Student: The target is a DUF695 domain-containing protein, with this sequence: MKIHALATWVLAGSLLQCTQAPEKEPPGTLPTTQGTFAPYLPSIIKADIDPYRPVKGKSRAEIKDLLKDMFEADQRWRDSLHTRHQPERNAFYQNKMVATDAANRILLDRIIEEFGWPTLSAFGEEGVEAAWYILWHHRDDRTYLTKYLDQLQQAAAQKEIPYNHYLTVKEWVEWKAPQ

The starting minibinder is: MELTPEELYKELKKNPKKMIKFLKKKLKKKYKDPDELVEALLDIIEKVLAPIDKELYEFLKFLASKKKFKNFEEAVDFAFDLLEFVISTLKKFQ

A model of the two together, with the target as the first chain:
């Protein structure tokens, strides 16, 4: 029975993104360097998700909704970095992406502490996809990927995540091991 | 139909299901050796992914080098699993 694996990979969140009010992109004036602009402007680019949203004591339905919001934030600015040649805008997109990835990592860690690695039965296909891509965006941190490798293996063995979610992380960790 | 790397990139992002079907049909007709099929797909992946994320391309090439295929169908399944992963990666950059 192979139908569900294909559906897991094909359902992009692009249609769900159309239901969100677009966040205003700042005008072409972005913080570039630490010159005259930096001392008088908030220098912190806010993540598109609040890393302090409640997790402990929340229902599985509430955490499923949180994972959906996390994934939408994860996706919001990534294409803009690769398709534009505007240095001021590239810095904004990169800073947004970095801040959001950091916030999503904090939330993911808190969710895993309370519920274990997100599974299909607990949070559906979208929750499984969100958790994996958030982890994957931190793949430069080999220790972080290794932290969850056993849970990924167990979830994959139980068919609660795609086996390729586990295998890709395992192979990456081994490939990046010190030589 | 012969597409440039730029046209492949655009079509993979825009019409992924149609491009997967098209590439699967073309490559299965052209190649009978499992390793040649996978190598051909890696060449396509290189053109669209390496300019964006060369390290990820090198990782996918490494994964392919570890695989030993018992038959052609196994190579087809592996090759298009890689392509689906690349497409997901390209879409996650939107």
């Amino acid at each position: 029975m192979k139908i569900h694996a294909l559906a897991t990979w094909v359902l992009a969140g692009s249609l769900l993104q159309c239901t969100q009010a677009p966040e205003k992109e700042p005008p072409g004036t972005l913080p570039t360097t630490q010159g005259t602009f930096a001392p008088y402007l908030p220098s912190i680019i806010k993540a598109d998700i609040d890393p302090y949203r409640p997790v402990k004591g929340k229902s599985r339905a509430e955490i499923k909704d949180l994972l959906k919001d996390m994934f939408e934030a994860d996706q919001r600015w990534r294409d803009s970095l690769h398709t534009r040649h505007q240095p001021e805008r590239n810095a904004f997109y990169q800073n947004k992406m970095v801040a959001t990835d950091a916030a999503n990592r904090i939330l993911l860690d808190r969710i895993i502490e309370e519920f274990g690695w997100p599974t299909l039965s607990a949070f559906g296909e979208e929750g499984v996809e969100a958790a994996w891509y958030i982890l994957w965006h931190h793949r430069d941190d080999r220790t972080y990927l290794t932290k969850y490798l056993d849970q990924l293996q167990q979830a994959a063995a139980q068919k609660e995540i795609p086996y390729n979610h586990y295998l890709t992380v395992k192979e990456w960790v081994e490939w990046k091991a010190p030589q | 139909m012969e597409l440039t790397p730029e046209e492949l990139y655009k079509e993979l992002k825009k019409n992924p299901k149609k491009m997967i079907k098209f590439l699967k049909k073309k490559l299965k007709k052209k190649y009978k050796d499992p390793d040649e099929l996978v190598e051909a797909l890696l060449d396509i992946i290189e053109k669209v992914l390496a300019p964006i994320d060369k390290e990820l391309y090198e990782f996918l090439k490494f994964l392919a080098s570890k695989k030993k295929f018992k038959n052609f169908e196994e190579a087809v399944d592996f090759a298009f699993d890689l392509l689906e992963f690349v497409i997901s990666t390209l879409k996650k950059f939107q």

Tutor: All structures and binding effects here are computed predictions, not measurements.

Student: Does Lys92→Thr + Gln94→Asn enhance the binder's hold on the target?

Tutor: No, predicted binding is about the same. Thr92 gives up lysine's salt bridge to target Glu129, while backbone hydrogen bonds form with target Arg78 and Arg139, perhaps compensating. The starting design remains the parent sequence.

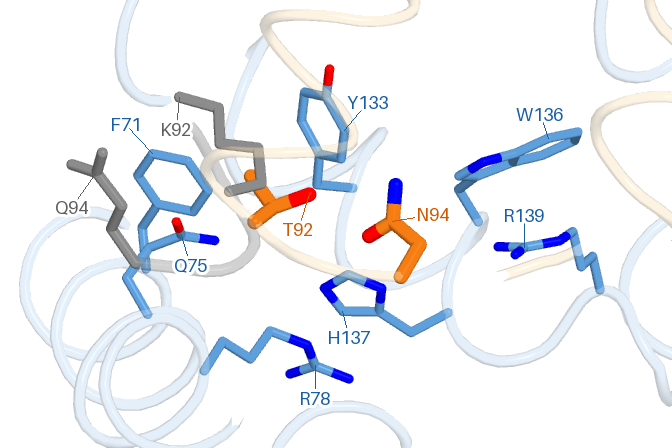
Lys92→Thr + Gln94→Asn, with old side chains gray, new ones orange, and target residues including Arg78, Tyr133 and Arg139 blue. These views use one predicted model apiece and draw its polar contacts as dashes; a bond that most other predictions lack is treated as absent in the text.

Student: Does Asp53→Glu + Phe62→Gln impair binding?

Tutor: Yes, predicted binding is severely impaired. In the parent sequence, Asp53 pairs with target Arg139 and Phe62 rests against target Trp175. The variant has no reliable placement, so either mutation could be responsible.

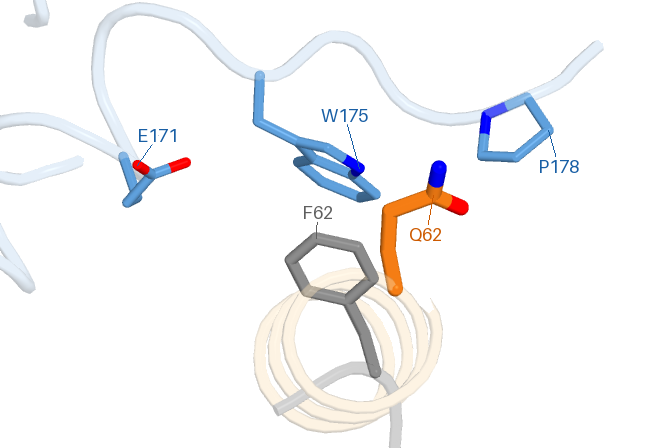
Phe62→Gln, with target Glu171 and Trp175.

Student: Is the binder improved by Glu58→Phe + Asp81→Leu?

Tutor: It appears not; modelled binding worsens sharply. Glu58 originally lies against target Trp175, while Asp81 has no lasting partner. No dependable complex emerges, leaving the cause unclear.

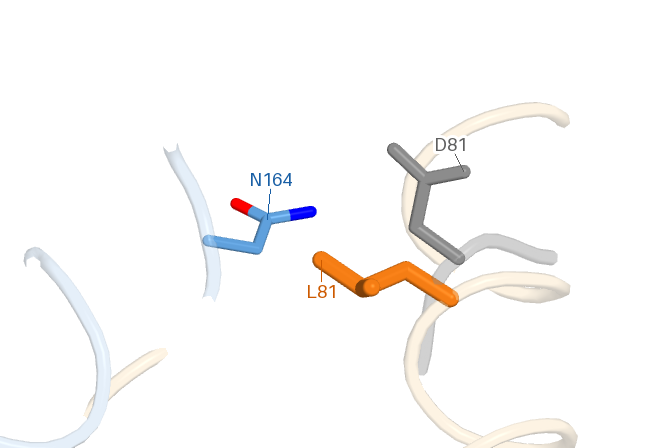
Asp81→Leu, overlaid on the parent complex, with target Asn164.

Student: Does the Phe62→Tyr + Phe93→Asn design bind more tightly than the parent sequence?

Tutor: Yes, it is predicted to bind more tightly. Tyr62 keeps an aromatic ring against target Trp175, and position 93 moves from target Arg78 to His82. The binder shifts, and its Lys66 gains a salt bridge to target Glu174, which may help. Neither mutation can be credited alone, and both enter the parent sequence.

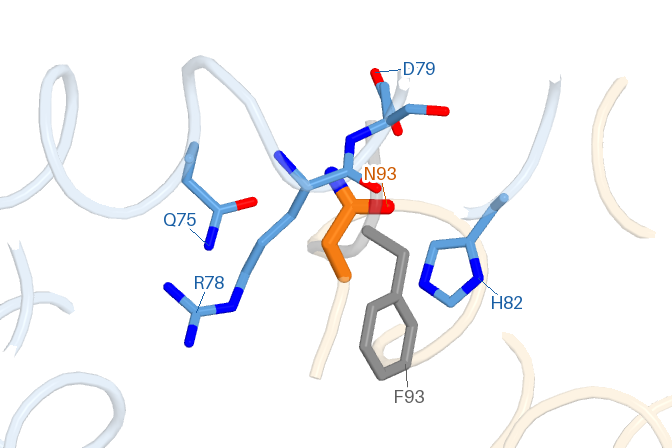
Phe93→Asn, with target Gln75, Arg78, Asp79 and His82.

Student: Is Glu55→Leu + Lys91→Arg worth synthesizing for tighter binding?

Tutor: No, it is expected to bind worse. Leu55 still touches target Trp172 and Trp175 and removes a like charge near Asp140, but cannot form glutamate's salt bridge to Lys176. Arg91 reaches target Ser14, and binder Lys66 loses Glu174. The lost charge pairs may outweigh the relief.

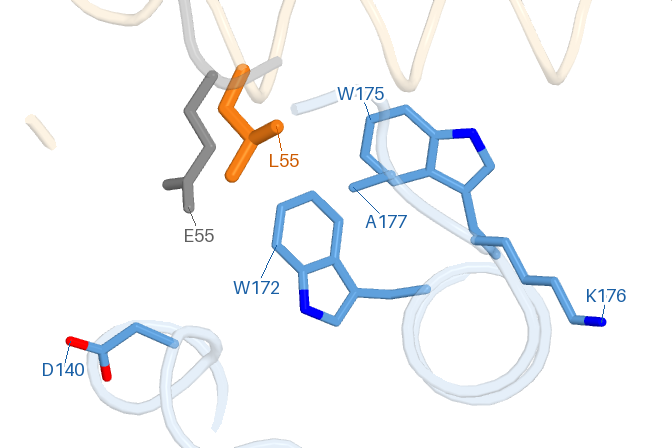
Glu55→Leu, with target Asp140, Trp172, Trp175 and Lys176.

Student: How does Phe59→Tyr + Tyr62→Lys fare against the parent sequence?

Tutor: It fares far worse in the prediction, with no trustworthy bound arrangement. In the parent, Phe59 nestles among target Thr168, Glu171, Trp172 and Trp175. An added hydroxyl may fit poorly there, or Lys62 may be a poor substitute for the ring against Trp175.

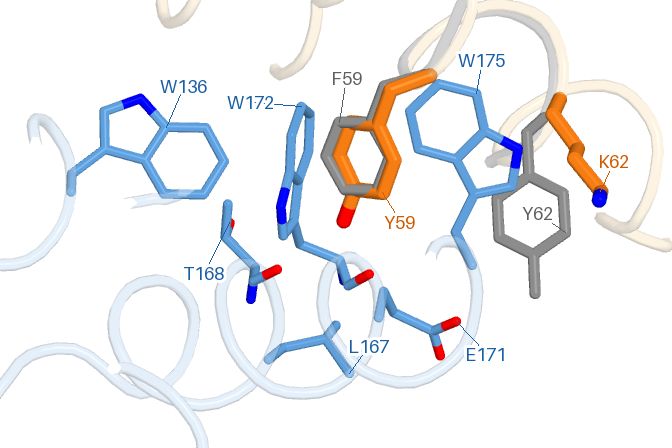
Phe59→Tyr + Tyr62→Lys, overlaid on the parent complex, with target Thr168, Glu171, Trp172 and Trp175.

Student: Does Glu55→His + Asn93→Tyr enhance binding?

Tutor: No, it greatly reduces predicted binding. His55 loses the bridge to target Lys176 and only grazes the tryptophans, while Tyr93 merely brushes target His82, where asparagine sits closely. Binder Lys66 also parts from Glu174, so both patches seem to loosen.

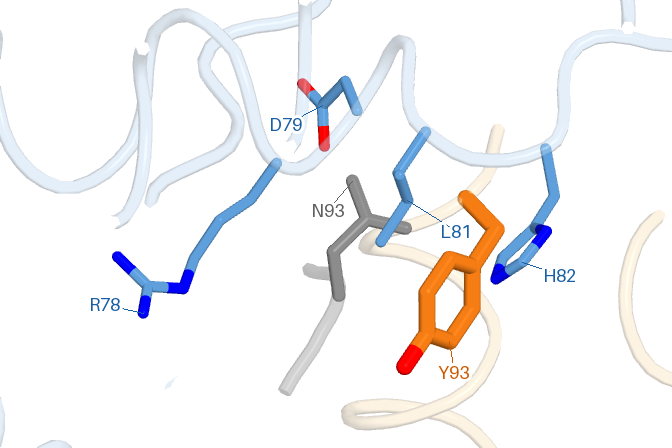
Asn93→Tyr, with the parent overlaid on the new complex, beside target Arg78 and His82.

Student: Does Ile52→Thr + Glu55→Asp impair binding?

Tutor: Yes, computed binding is impaired. Thr52 drops isoleucine's contact with target His82. Asp55 keeps the bridge to target Lys176 but leaves Trp172 and Trp175, and binder Lys66 again loses Glu174. Glutamate's length may matter alongside its charge, though Thr52 could also explain the decline.

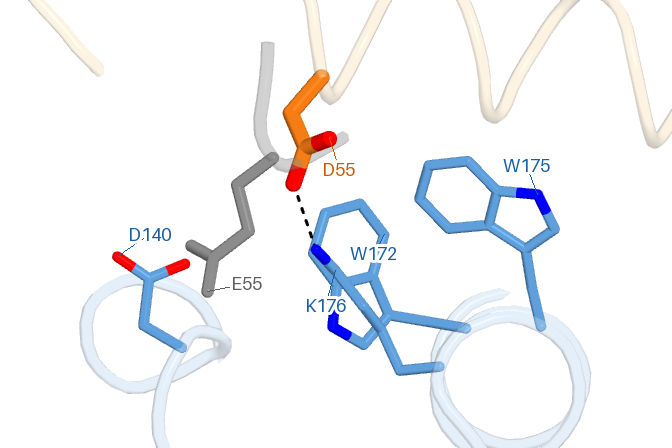
Glu55→Asp, with target Asp140, Trp172, Trp175 and Lys176.

Student: Is the binder improved by Phe59→Leu + Tyr62→Phe?

Tutor: It appears not; predicted binding is much worse, and the binder finds no convincing position. Phe62 already sits against target Trp175 in the starting design, so suspicion falls on Leu59, which may underfill the space between target Thr168 and the tryptophans.

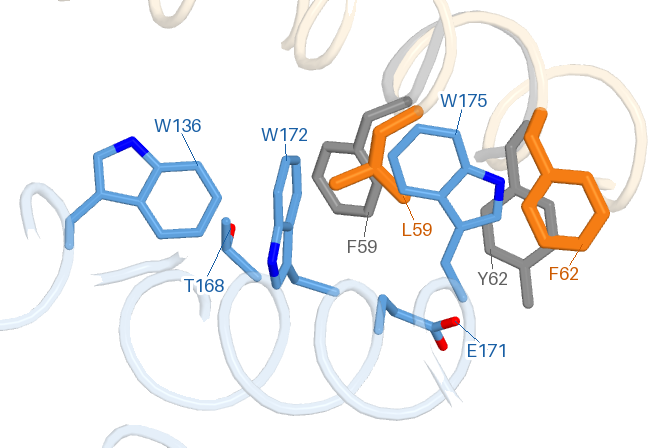
Phe59→Leu + Tyr62→Phe, overlaid on the parent complex, with target Thr168, Trp172 and Trp175.

Student: Does Thr89→Leu + Gln94→Leu bind more tightly than the parent sequence?

Tutor: Yes, modelled binding is tighter. Thr89 has no steady partner, whereas Leu89 reaches target Tyr133 and Trp136, plausibly burying their rings. Position 94 goes from glancing contacts to backbone hydrogen bonds with target Trp136 and Arg139, and binder Asn93 gains a hydrogen bond to target Gln75. Both mutations are carried forward.

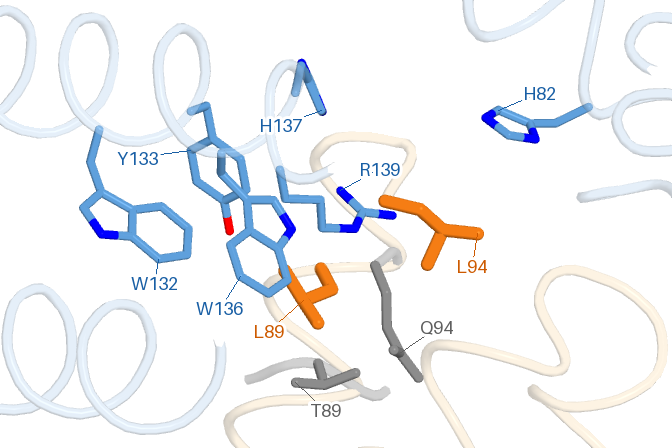
Thr89→Leu + Gln94→Leu, with target Tyr133, Trp136 and Arg139.

Student: Is Leu56→Val + Phe59→Leu worth making?

Tutor: No, it is predicted to bind far worse. Val56 keeps target Trp136 and adds Trp172, but Leu59 loses target Thr168, and binder Lys66 loses Glu174. This again suggests that position 59 needs phenylalanine, although it never changes alone.

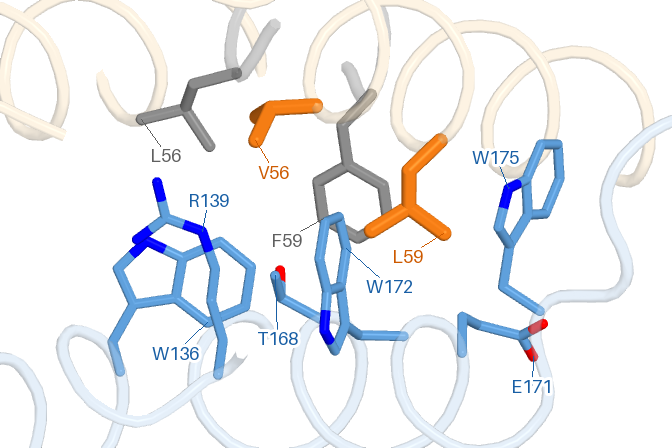
Leu56→Val + Phe59→Leu, with target Trp136, Thr168 and Trp172.

Student: Briefly, how does Lys13→Ser + Lys92→Tyr fare?

Tutor: About equally, by prediction. Position 13 has no steady target contact either way. Tyr92 stays against target Phe71 and Tyr133 and touches Glu129 without a salt bridge, so that bridge seems dispensable. The parent sequence stands.

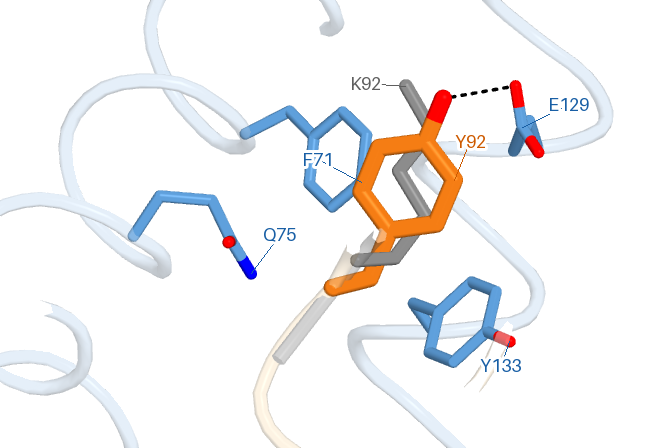
Lys92→Tyr, with target Phe71, Gln75, Glu129 and Tyr133.

Student: Does Tyr9→His + Leu63→His enhance binding?

Tutor: No, computed binding falls steeply. His63 adds a hydrogen bond to target Glu171, which leucine only touches, but binder Lys66 loses its bridge to that glutamate, and binder Leu89 leaves Trp136. Histidine may displace a better partner. Position 9 has no regular target contact, though it could affect the fold.

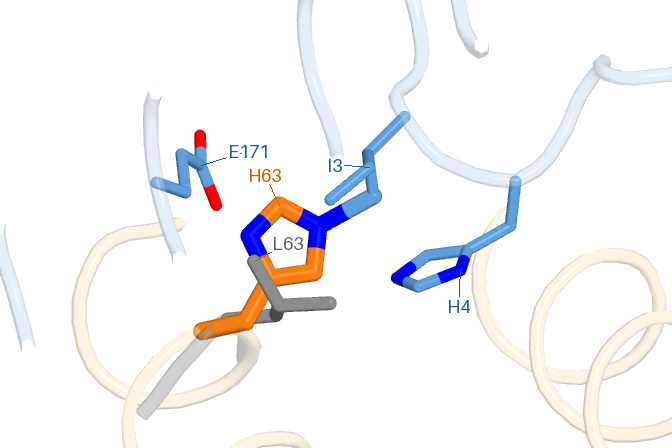
Leu63→His, with the parent overlaid on the new complex, beside target Ile3, His4 and Glu171.

Student: Does Lys13→Ile + Leu89→Phe impair binding?

Tutor: Yes, binding is predicted to weaken. Position 13 remains off the interface. Phe89 loses leucine's contacts with target Tyr133 and Trp136 and only skims Arg139, while binder Leu56 also leaves Trp136. The ring may be too bulky here.

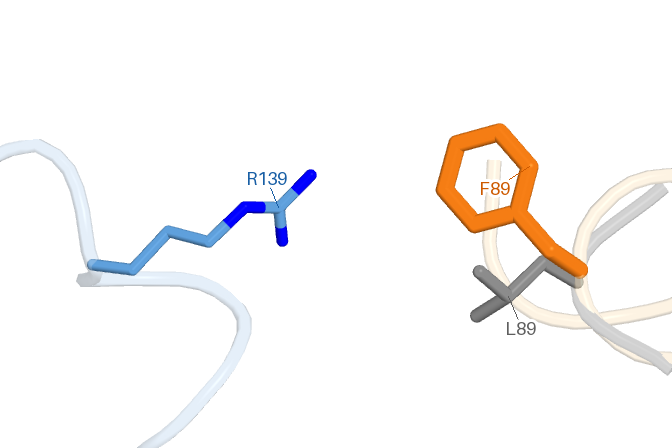
Leu89→Phe, with the parent overlaid on the new complex, beside target Arg139.

Student: Is the binder improved by Lys14→Asn + Lys92→His?

Tutor: It appears so in the prediction. His92 keeps target Phe71, Gln75 and Tyr133 and replaces the Glu129 salt bridge with close packing and a hydrogen bond, although binder Leu89 slips off Tyr133. Position 14 has no steady partner, making histidine the likelier contributor. Both mutations join the parent sequence.

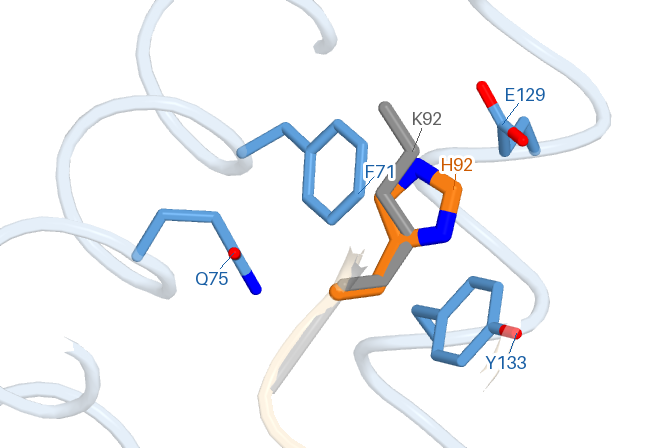
Lys92→His, with target Phe71, Gln75, Glu129 and Tyr133.

Student: Does Lys66→Asn + His92→Leu bind more tightly than the parent sequence?

Tutor: No; modelled binding is far weaker. Short, neutral Asn66 loses the bridges to target Glu171 and Glu174, and the Leu92 side chain cannot hydrogen-bond to target Glu129. Either loss could matter.

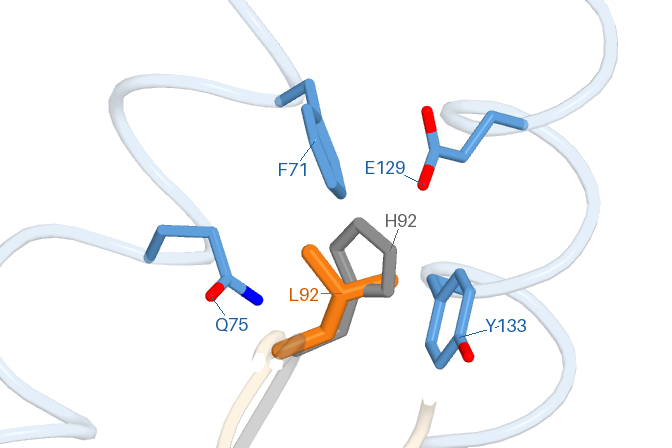
His92→Leu, with target Phe71, Gln75, Glu129 and Tyr133.

Student: Which design is best overall?

Tutor: The one carrying Lys14→Asn + Phe62→Tyr + Thr89→Leu + Lys92→His + Phe93→Asn + Gln94→Leu, predicted to bind far better than the start: MELTPEELYKELKNNPKKMIKFLKKKLKKKYKDPDELVEALLDIIEKVLAPIDKELYEFLKYLASKKKFKNFEEAVDFAFDLLEFVISLLKHNL

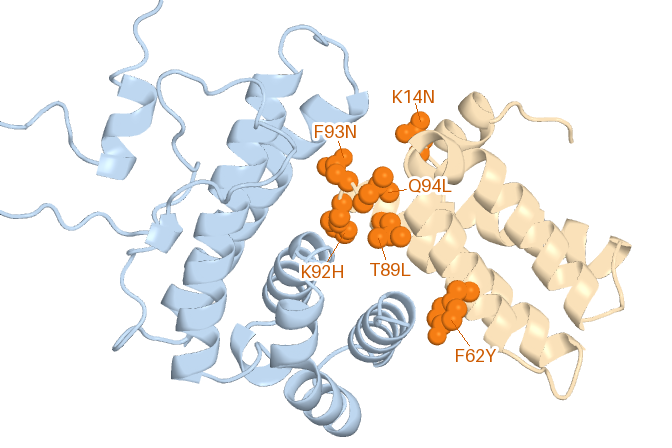
The final complex, with the target pale blue, the binder pale orange and mutated side chains as orange spheres.

Student: What does this target want from a binder?

Tutor: The mutations come in pairs, so individual preferences are inferred. On the binder's fourth helix, the predictions favor Phe59 and an aromatic ring at 62 against the target helix bearing Trp172 and Trp175, with leucines at 56 and 63. Charge pairs surround that core: binder Asp53, Glu55 and Lys66 meet target Arg139, Lys176 and the Glu171/Glu174 pair, respectively.

On the fifth helix and tail, they favor leucine at 89 against target Trp136, histidine at 92 beside target Glu129, a small polar Asn93 near target Gln75, and Leu94 against target His82. They disfavor designs that alter Phe59, remove the ring at 62, shorten or neutralize Glu55 or Lys66, or put histidine at 63 or phenylalanine at 89.